# Side-chain swaps in a nanobody against a Strongyloididae SAM domain-containing protein

The target, a SAM domain-containing protein from Strongyloididae: MSRPYKINFHRPMCFWNANEVEAWLKIKKPKLALRYSGIFINNYVTGRVLVDLTEADLAEIGVNNHEERQELLVEIKKGRLTSDLDEMMKLKDI

The starting nanobody, numbered sequentially along its chain: QVQLQESGGGLVQAGGSLRLSCAASGGTINDYSMAWFRQAPGKAREFAAGILRGGTGTDYEDSVKGRFTISRDNAKNTMYLQMNSLKPEDTAVYYCAAQPVGLRRYLGKLELYEYWGKGTQVTVSS

Backbone model:
């Protein structure tokens, strides 16, 4: 029985590999993942790249719809905030 | 493993031209963005020109814009750098390099390049 990898929200988003980014997109925005996960993989969008993506970058790799680019950028921003809060909570528990 | 080999370096007078080639083996360049970096004596290795894996996006260091043209031929598994109007300050070892990231903003990010050639010397005399 095959299971998808669970995203490790305790590791900062910027350290994710390309497969973890793909898994995250499939979980957060499955319809966008059906359309765009291939171009994320093909352009080697790792967590390091993902956290710095701009709307121009998304258009460059083939996300040609403005509303879909904005939807992706919102999810990226949310993921960055979640990662930052998790890191702050870890430091607080030390 | 992609292996990269530069050729076409040499000695040329100021104002002259050279064409560098970067032939790949052990794998295809189709899925890689490619670049030329250069290192003058006593200086850090610096970005000169880059080209996206799709071949349509390029970027150039300001001092070479308009004089250098990067191109690729995926069928020949080779990248090129046409260098015109050469100046003594273009003297350096030129390295070809490959990385998987398909975004123009990352063409100059030296730390993202996974494969490197051994370099070819370009010397421009006055």
């Amino acid at each position: 029985m095959s299971r998808p990898y669970k995203i490790n929200f305790h590791r900062p988003m910027c350290f994710w590999n390309a497969n973890e980014v793909e898994a995250w997109l499939k979980i957060k925005k499955p319809k966008l993942a059906l359309r765009y996960s291939g171009i994320f993989i093909n352009n080697y969008v790792t967590g390091r790249v993902l956290v710095d993506l701009t709307e121009a970058d998304l258009a460059e790799i083939g996300v040609n719809n403005h509303e879909e680019r904005q939807e992706l950028l919102v999810e990226i921003k949310k993921g960055r905030l979640t990662s930052d809060l998790d890191e702050m909570m870890k430091l607080k528990d030390i | 493993q992609v292996q990269l080999q530069e050729s076409g370096g040499g000695l040329v007078q100021a104002g002259g031209s050279l064409r560098l080639s970067c032939a790949a083996s052990g794998g295809t360049i189709n899925d890689y963005s490619m670049a030329w970096f250069r290192q003058a004596p006593g200086k850090a290795r610096e970005f000169a020109a880059g080209i996206l894996r799709g071949g349509t996006g390029t970027d150039y260091e300001d001092s070479v814009k308009g004089r250098f043209t990067i191109s690729r031929d995926n069928a020949k598994n080779t990248m090129y750098l046409q260098m015109n109007s050469l100046k003594p300050e273009d003297t350096a070892v030129y390295y070809c390099a490959a990385q998987p990231v398909g975004l123009r903003r990352y063409l100059g990010k030296l730390e993202l390049y996974e494969y490197w050639g051994k370099g070819t010397q370009v010397t421009v005399s006055s």

All structures and outcomes described here are computed predictions, and none comes from an experiment.

## Where CDR3 meets the target's Tyr44, Arg48 and Val49

What does P100I do to the starting binder, which serves as the initial reference?

It is predicted to weaken binding greatly. Pro100, in the binder's CDR3 loop, rests against the target's Tyr44, whereas the isoleucine mutant has no reliable modelled placement. Proline restricts the backbone as well as offering a nonpolar surface, so it may hold the loop in shape.

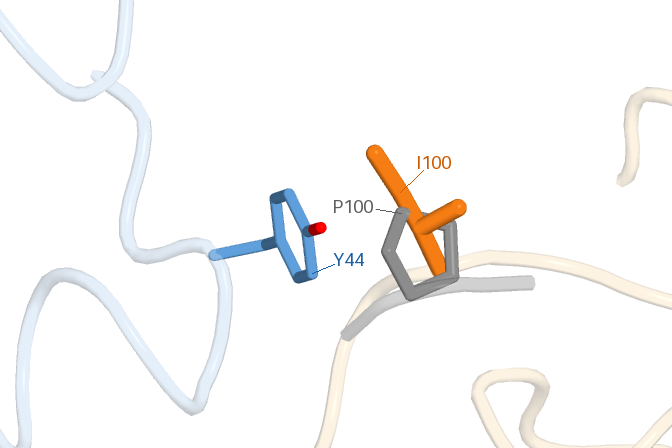
The P100I swap near the target's Tyr44, with the old side chain in gray, the new one in orange and the target in blue. Throughout, dashed lines are the polar contacts of just the one model drawn; the text counts only contacts that most of the models share.

How does L112I, farther along CDR3, compare?

Predicted binding is improved, and this mutant becomes the reference. The binder's Leu112 lies against the target's Arg48, but Ile112 makes no lasting contact with the target, and the salt bridge from binder Glu111 to Arg48 also disappears. The contacts do not explain the gain.

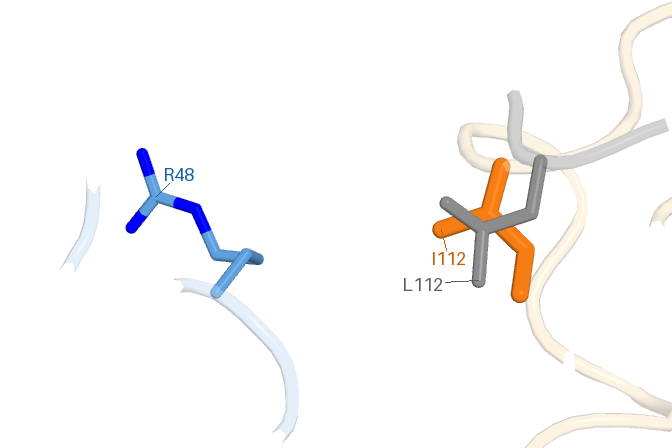
The L112I swap beside the target's Arg48.

What happens when Y106F removes a hydroxyl from CDR3?

Predicted binding is essentially unchanged, so the swap is not kept. Phe106 preserves the tyrosine's contact with the target's Val49 and also touches its Asp52. The binder's Arg105 and Lys109 gain salt bridges to Asp52, but Arg105 loses packing against the target's Asp57, and Lys109 comes near the target's similarly charged Arg48. These changes may cancel.

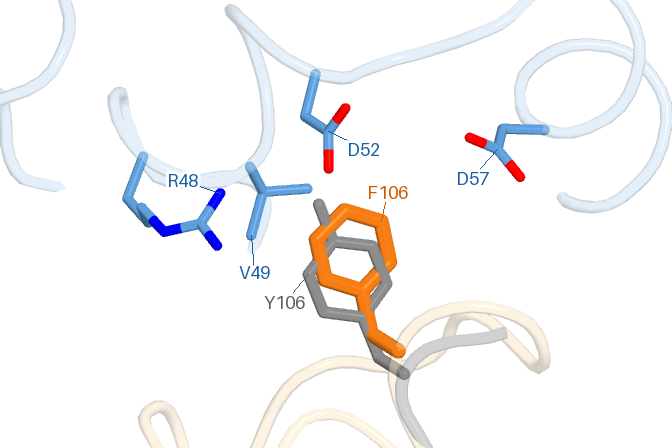
The Y106F swap with the target's Arg48, Val49, Asp52 and Asp57.

And if the swap is Y106H?

This one is expected to hurt, and the binder keeps Tyr106. Histidine only grazes the target's Val49. Its smaller, more polar ring is probably a poorer cover for that hydrophobic side chain.

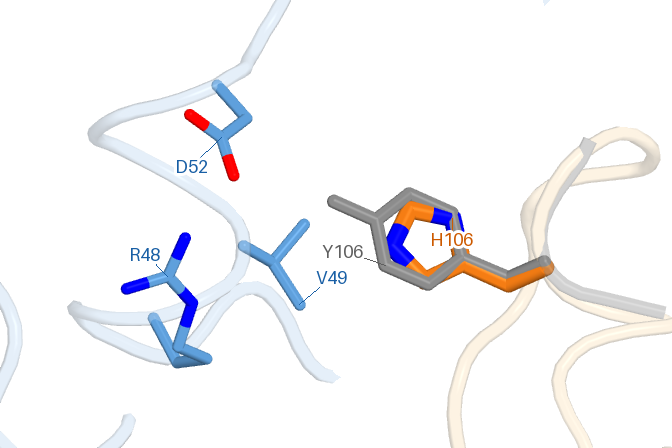
The Y106H swap with the target's Arg48, Val49 and Asp52.

What about Y106L at the same position?

Predicted binding is reduced, and the reference stands. Leu106 still sits against the target's Val49, so the contact alone does not explain the drop. Taken with the phenylalanine and histidine mutants, it suggests a preference for a broad, six-membered aromatic ring.

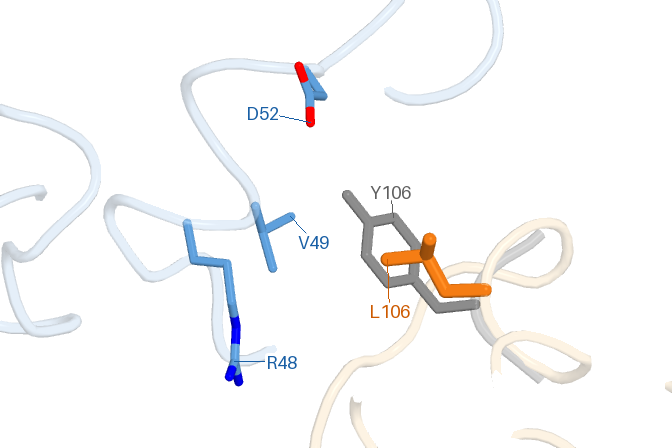
The Y106L swap with the target's Arg48, Val49 and Asp52.

## Along binder positions 100 to 105

How does the double mutant P100F/R104E fare?

It is predicted to destabilize the complex, and neither swap is kept. Phe100 takes over the proline's contact with the target's Tyr44. Glu104 retains the arginine's backbone hydrogen bond to the target's Glu60, but places a negative charge beside that acid. Repulsion or the loss of proline's rigidity could be responsible, and this mutant cannot separate them.

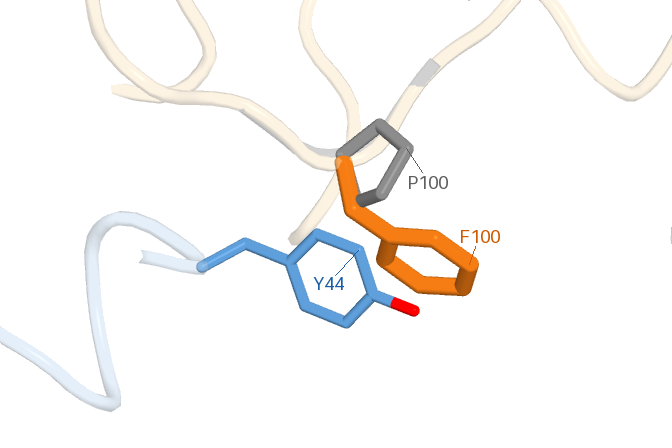
The P100F swap beside the target's Tyr44.

What follows from enlarging two side chains with V101L/R105W?

A large loss of binding is predicted, so both are dropped. Binder residue 101 moves from the target's Val49 to its Asn43 and Tyr44. Arg105 has a salt bridge to the target's Asp57 and a hydrogen bond to its Asp52 backbone; Trp105 makes neither and instead leans on Val49, Asp52, Leu53 and Asp57.

The whole binder shifts. Its CDR2 residues Leu52 and Gly54 reach the target's Glu60, while its Arg53 loses a hydrogen bond to the target's Asn42 and its Pro100 leaves Tyr44. The new contacts apparently cannot replace the original arrangement.

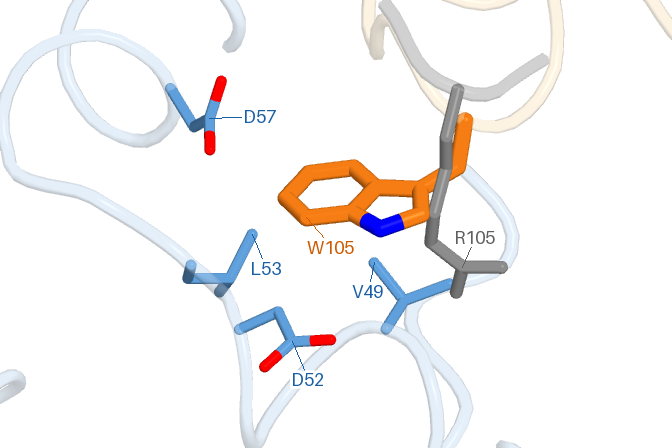
The R105W swap with the target's Val49, Asp52, Leu53 and Asp57, showing the old binder laid onto the new pose.

What is the effect of adding a side chain with G102V?

It is expected to hurt badly and is discarded. The binder's Gly102 forms a backbone-to-backbone hydrogen bond with the target's Asn43, while the valine mutant finds no dependable pose. Valine branches right beside the backbone, and may crowd this close approach or resist the required loop shape.

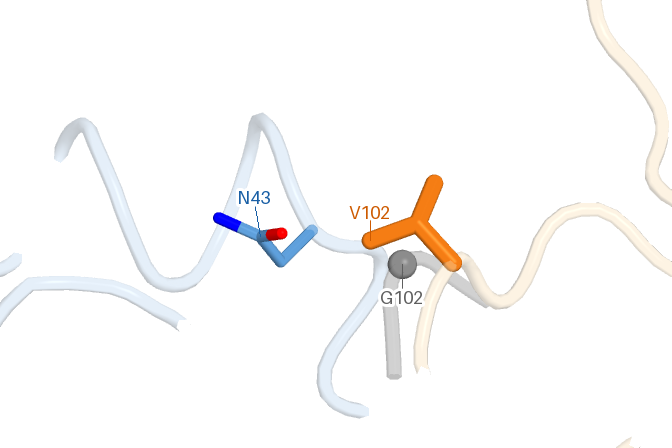
The G102V swap beside the target's Asn43.

What does L103P do one position along?

Predicted binding is sharply reduced, leaving the reference in place. The binder's Leu103 lies against the target's helical residues Asp57, Glu60 and Ile61, and proline reaches only Asp57 and Ile61. Proline also constrains the backbone, which may strain a stretch where both neighbors use theirs for hydrogen bonds.

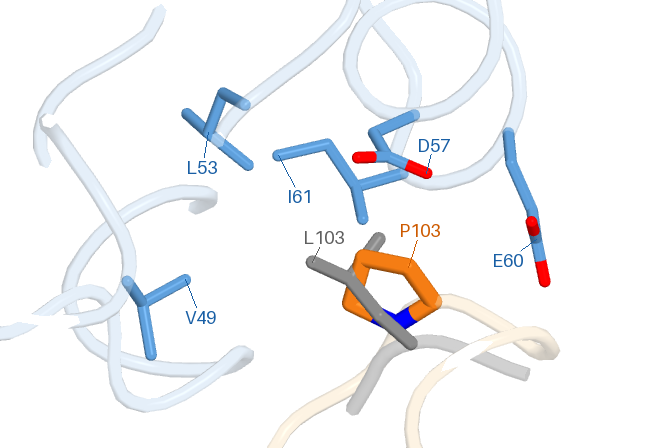
The L103P swap with the target's Val49, Leu53, Asp57, Glu60 and Ile61.

And L103I?

This swap is predicted to strengthen binding and joins L112I in the reference. Ile103 itself touches less, retaining only the target's Asp57 in this comparison. However, binder Arg105 gains a salt bridge to the target's Asp52, and binder Tyr106 now packs against and hydrogen-bonds to that same acid. The different branching may let these neighbors settle better. Since isoleucine also gives up Glu60, that loss alone is unlikely to explain the proline result.

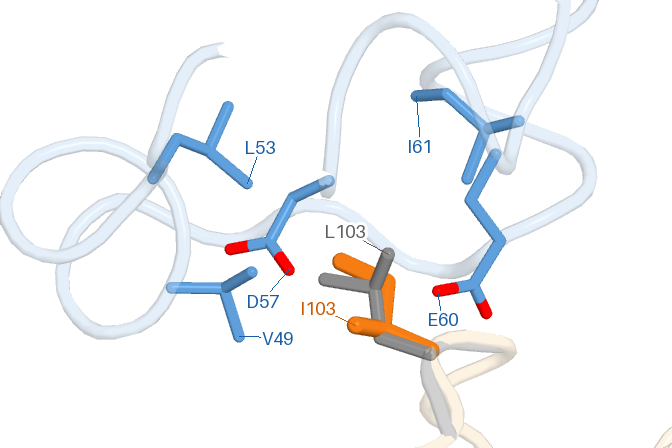
The L103I swap with the target's Val49, Leu53, Asp57, Glu60 and Ile61.

## Around the target's Asn43 and Asp52

How does the binder respond to R105I/Y106F?

The pair is predicted to destabilize the complex severely and is not adopted. No trustworthy pose emerges. In the reference, Arg105 bridges the target's Asp52 and Asp57, and Tyr106 hydrogen-bonds to Asp52; neither new side chain can do this. Because Y106F was tolerated earlier, losing the arginine is the likelier cause, though R105I is not tested alone.

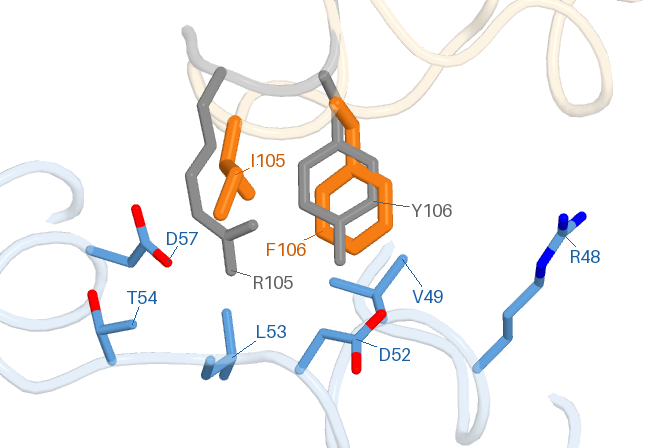
The R105I/Y106F swaps with the target's Arg48, Val49, Asp52, Leu53, Thr54 and Asp57.

What comes of G102N?

Predicted binding stays about the same, and the reference retains glycine. Asn102 preserves the backbone bond to the target's Asn43, adds another hydrogen bond and packs against it, yet these bring no clear gain. A side chain evidently can fit here, perhaps because asparagine, unlike valine, readily adopts backbone shapes typical of glycine.

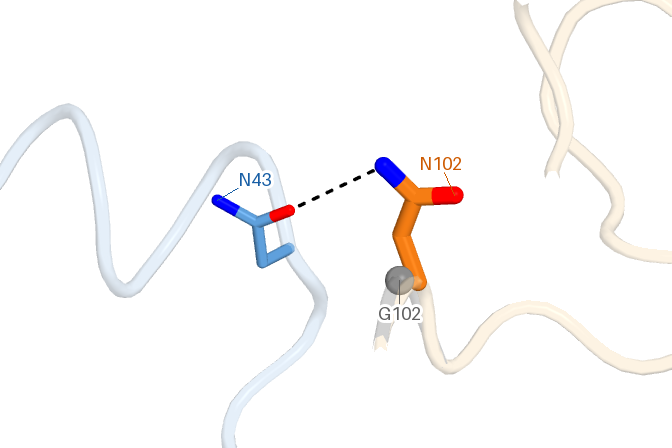
The G102N swap beside the target's Asn43.

Where does R105Q/Y106V leave the complex?

It is predicted to weaken binding substantially, and both swaps are set aside. Neutral Gln105 merely touches the target's Asp57, without the arginine's salt bridges or its hydrogen bond to the Asp52 backbone. Val106 loses steady contact with the target. Binder Lys109 gains a salt bridge to Asp52, and binder Arg104 trades its backbone bond to the target's Glu60 for packing and a salt bridge. These apparently cannot offset removing the charge and the ring together.

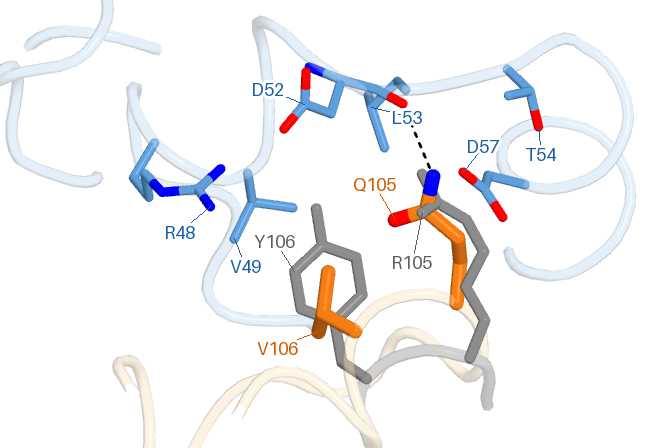
The R105Q/Y106V swaps with the target's Arg48, Val49, Asp52, Leu53, Thr54 and Asp57.

What happens when G102N/Y106F are combined?

Together they are expected to help, and both enter the reference. Asn102 again makes its extra contacts with the target's Asn43. Phe106 gives up the hydrogen bond to the target's Asp52 but still covers Val49 and Asp52. Salt bridges form from binder Lys109 to Asp52 and from binder Glu111 to the target's Arg48.

Removing the hydroxyl may open Asp52 to the lysine, as the earlier Y106F mutant also suggests. Neither swap helped alone, although Y106F was tested before Ile103 was present, so the gain is best assigned to the combination.

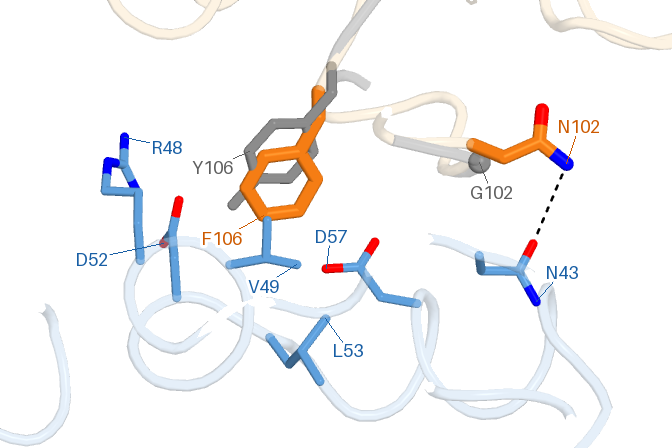
The G102N/Y106F swaps with the target's Asn43, Arg48, Val49, Asp52, Leu53 and Asp57.

## The target's Glu60, Ile61 and Arg48, and the CDR2 contact

What does I103Q/R104W do?

Predicted binding is greatly reduced, with no credible pose, and the reference is unchanged. There, Ile103 rests on the target's Asp57 and Ile61, while Arg104 holds the target's Glu60 through a backbone hydrogen bond and a salt bridge. The mutant puts a polar amide by Ile61 and a bulky neutral ring in place of the charge, either of which could be disruptive.

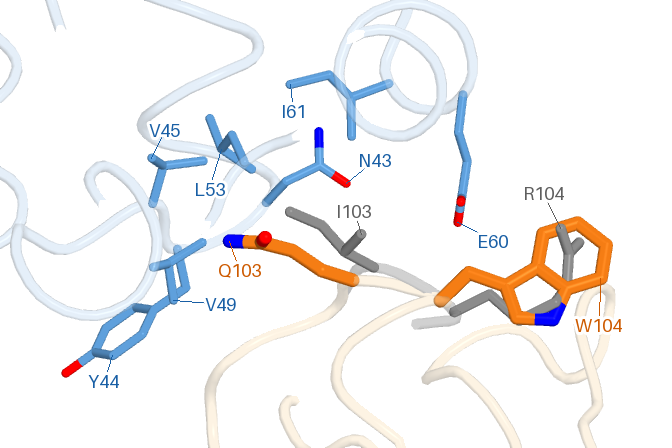
The I103Q/R104W mutant laid onto the earlier design's pose, with the target's Asn43, Tyr44, Val45, Val49, Leu53, Glu60 and Ile61.

What is the effect of shortening an acid with E111D?

It is expected to make little difference, so Glu111 stays. Asp111 keeps the salt bridge to the target's Arg48, whose long, flexible side chain can probably accommodate either length.

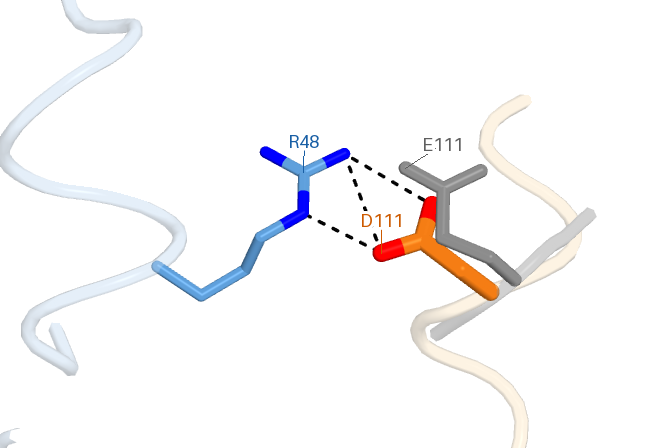
The E111D swap beside the target's Arg48.

How does R53T/R104K, spanning CDR2 and CDR3, compare?

Predicted binding is roughly unchanged, and neither swap is carried forward. Thr53 lacks the arginine's hydrogen bond to the backbone of the target's Asn42. Lys104 keeps the backbone bond to the target's Glu60 but not the salt bridge. Both lost contacts seem dispensable, at least while position 104 remains positive.

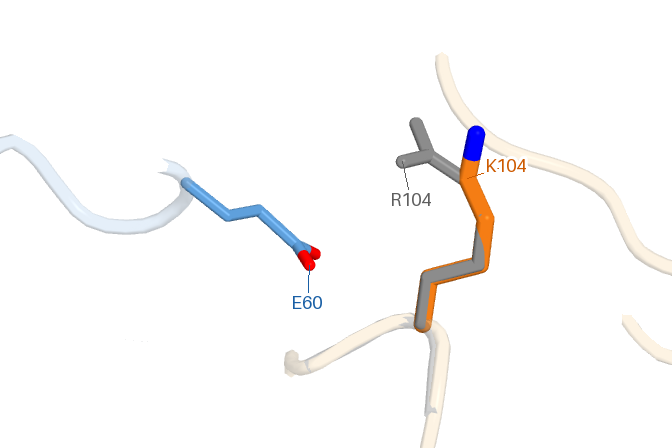
The R104K swap beside the target's Glu60.

What results from I103F/F106Y?

The pair is expected to hurt considerably and is not kept. Phe103 extends beyond the target's Asp57 and Ile61 to its Asn43, Val45, Val49 and Leu53, and binder Val101 gains contact with the target's Tyr44. Tyr106 stays on Val49 and hydrogen-bonds to the target's Asp52, while binder Lys109 loses its bridge there. Restoring tyrosine undoes part of the earlier combination, and the large ring at 103 may also crowd the site. More contact need not mean a better fit.

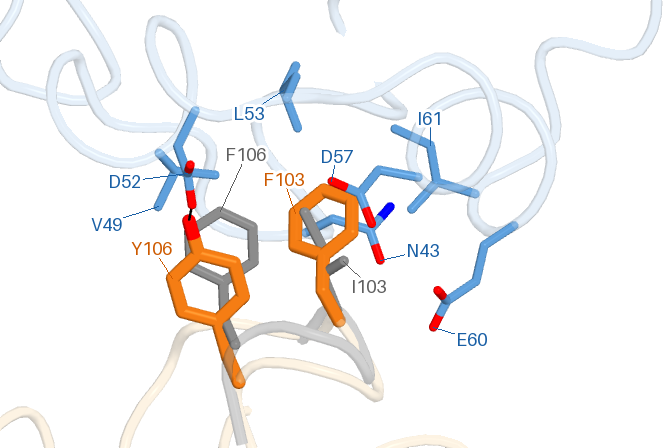
The I103F/F106Y swaps with the target's Asn43, Val49, Asp52, Leu53, Asp57, Glu60 and Ile61.

## What this target wants from a binder

The best design carries G102N/L103I/Y106F/L112I. It is predicted to bind far better than the starting nanobody, through a confidently modelled interface.

Its sequence: QVQLQESGGGLVQAGGSLRLSCAASGGTINDYSMAWFRQAPGKAREFAAGILRGGTGTDYEDSVKGRFTISRDNAKNTMYLQMNSLKPEDTAVYYCAAQPVNIRRFLGKLEIYEYWGKGTQVTVSS

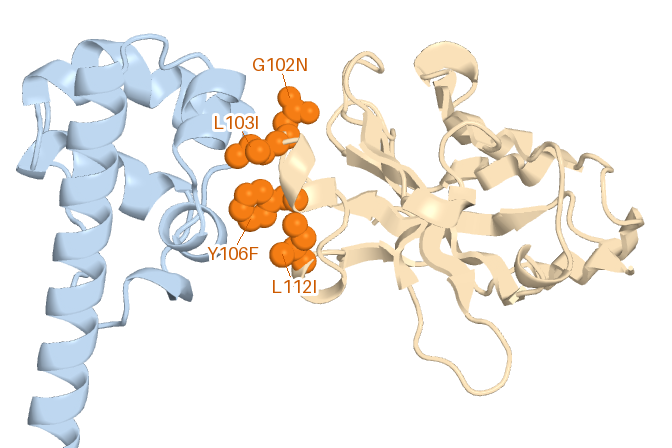
The whole final complex, with the target in pale blue, the binder in pale orange and the side chains that differ from the start as orange spheres.

The predictions favor an interface carried mainly by binder positions 100 to 106. On the nonpolar side, they favor proline at 100 against the target's Tyr44, valine at 101 against its Val49, isoleucine at 103 by its Asp57 and Ile61, and a six-membered aromatic ring at 106 over Val49. Position 102 accepts glycine or asparagine for the backbone bond to the target's Asn43, with asparagine doing best alongside Phe106. Isoleucine is preferred to leucine at 112 for reasons the contacts leave open.

The target's acids call for positive partners in these models: Arg105 for Asp52 and Asp57, Lys109 for Asp52, and arginine or lysine at 104 near Glu60. Either acid at binder position 111 suits the target's Arg48, and the CDR2 contact from Arg53 appears optional.

The predictions argue against isoleucine at 100, valine at 102, proline at 103, and histidine or leucine at 106. On the less direct evidence of double mutants, they also discourage removing Arg105, placing an acid or tryptophan at 104, and putting glutamine or phenylalanine at 103.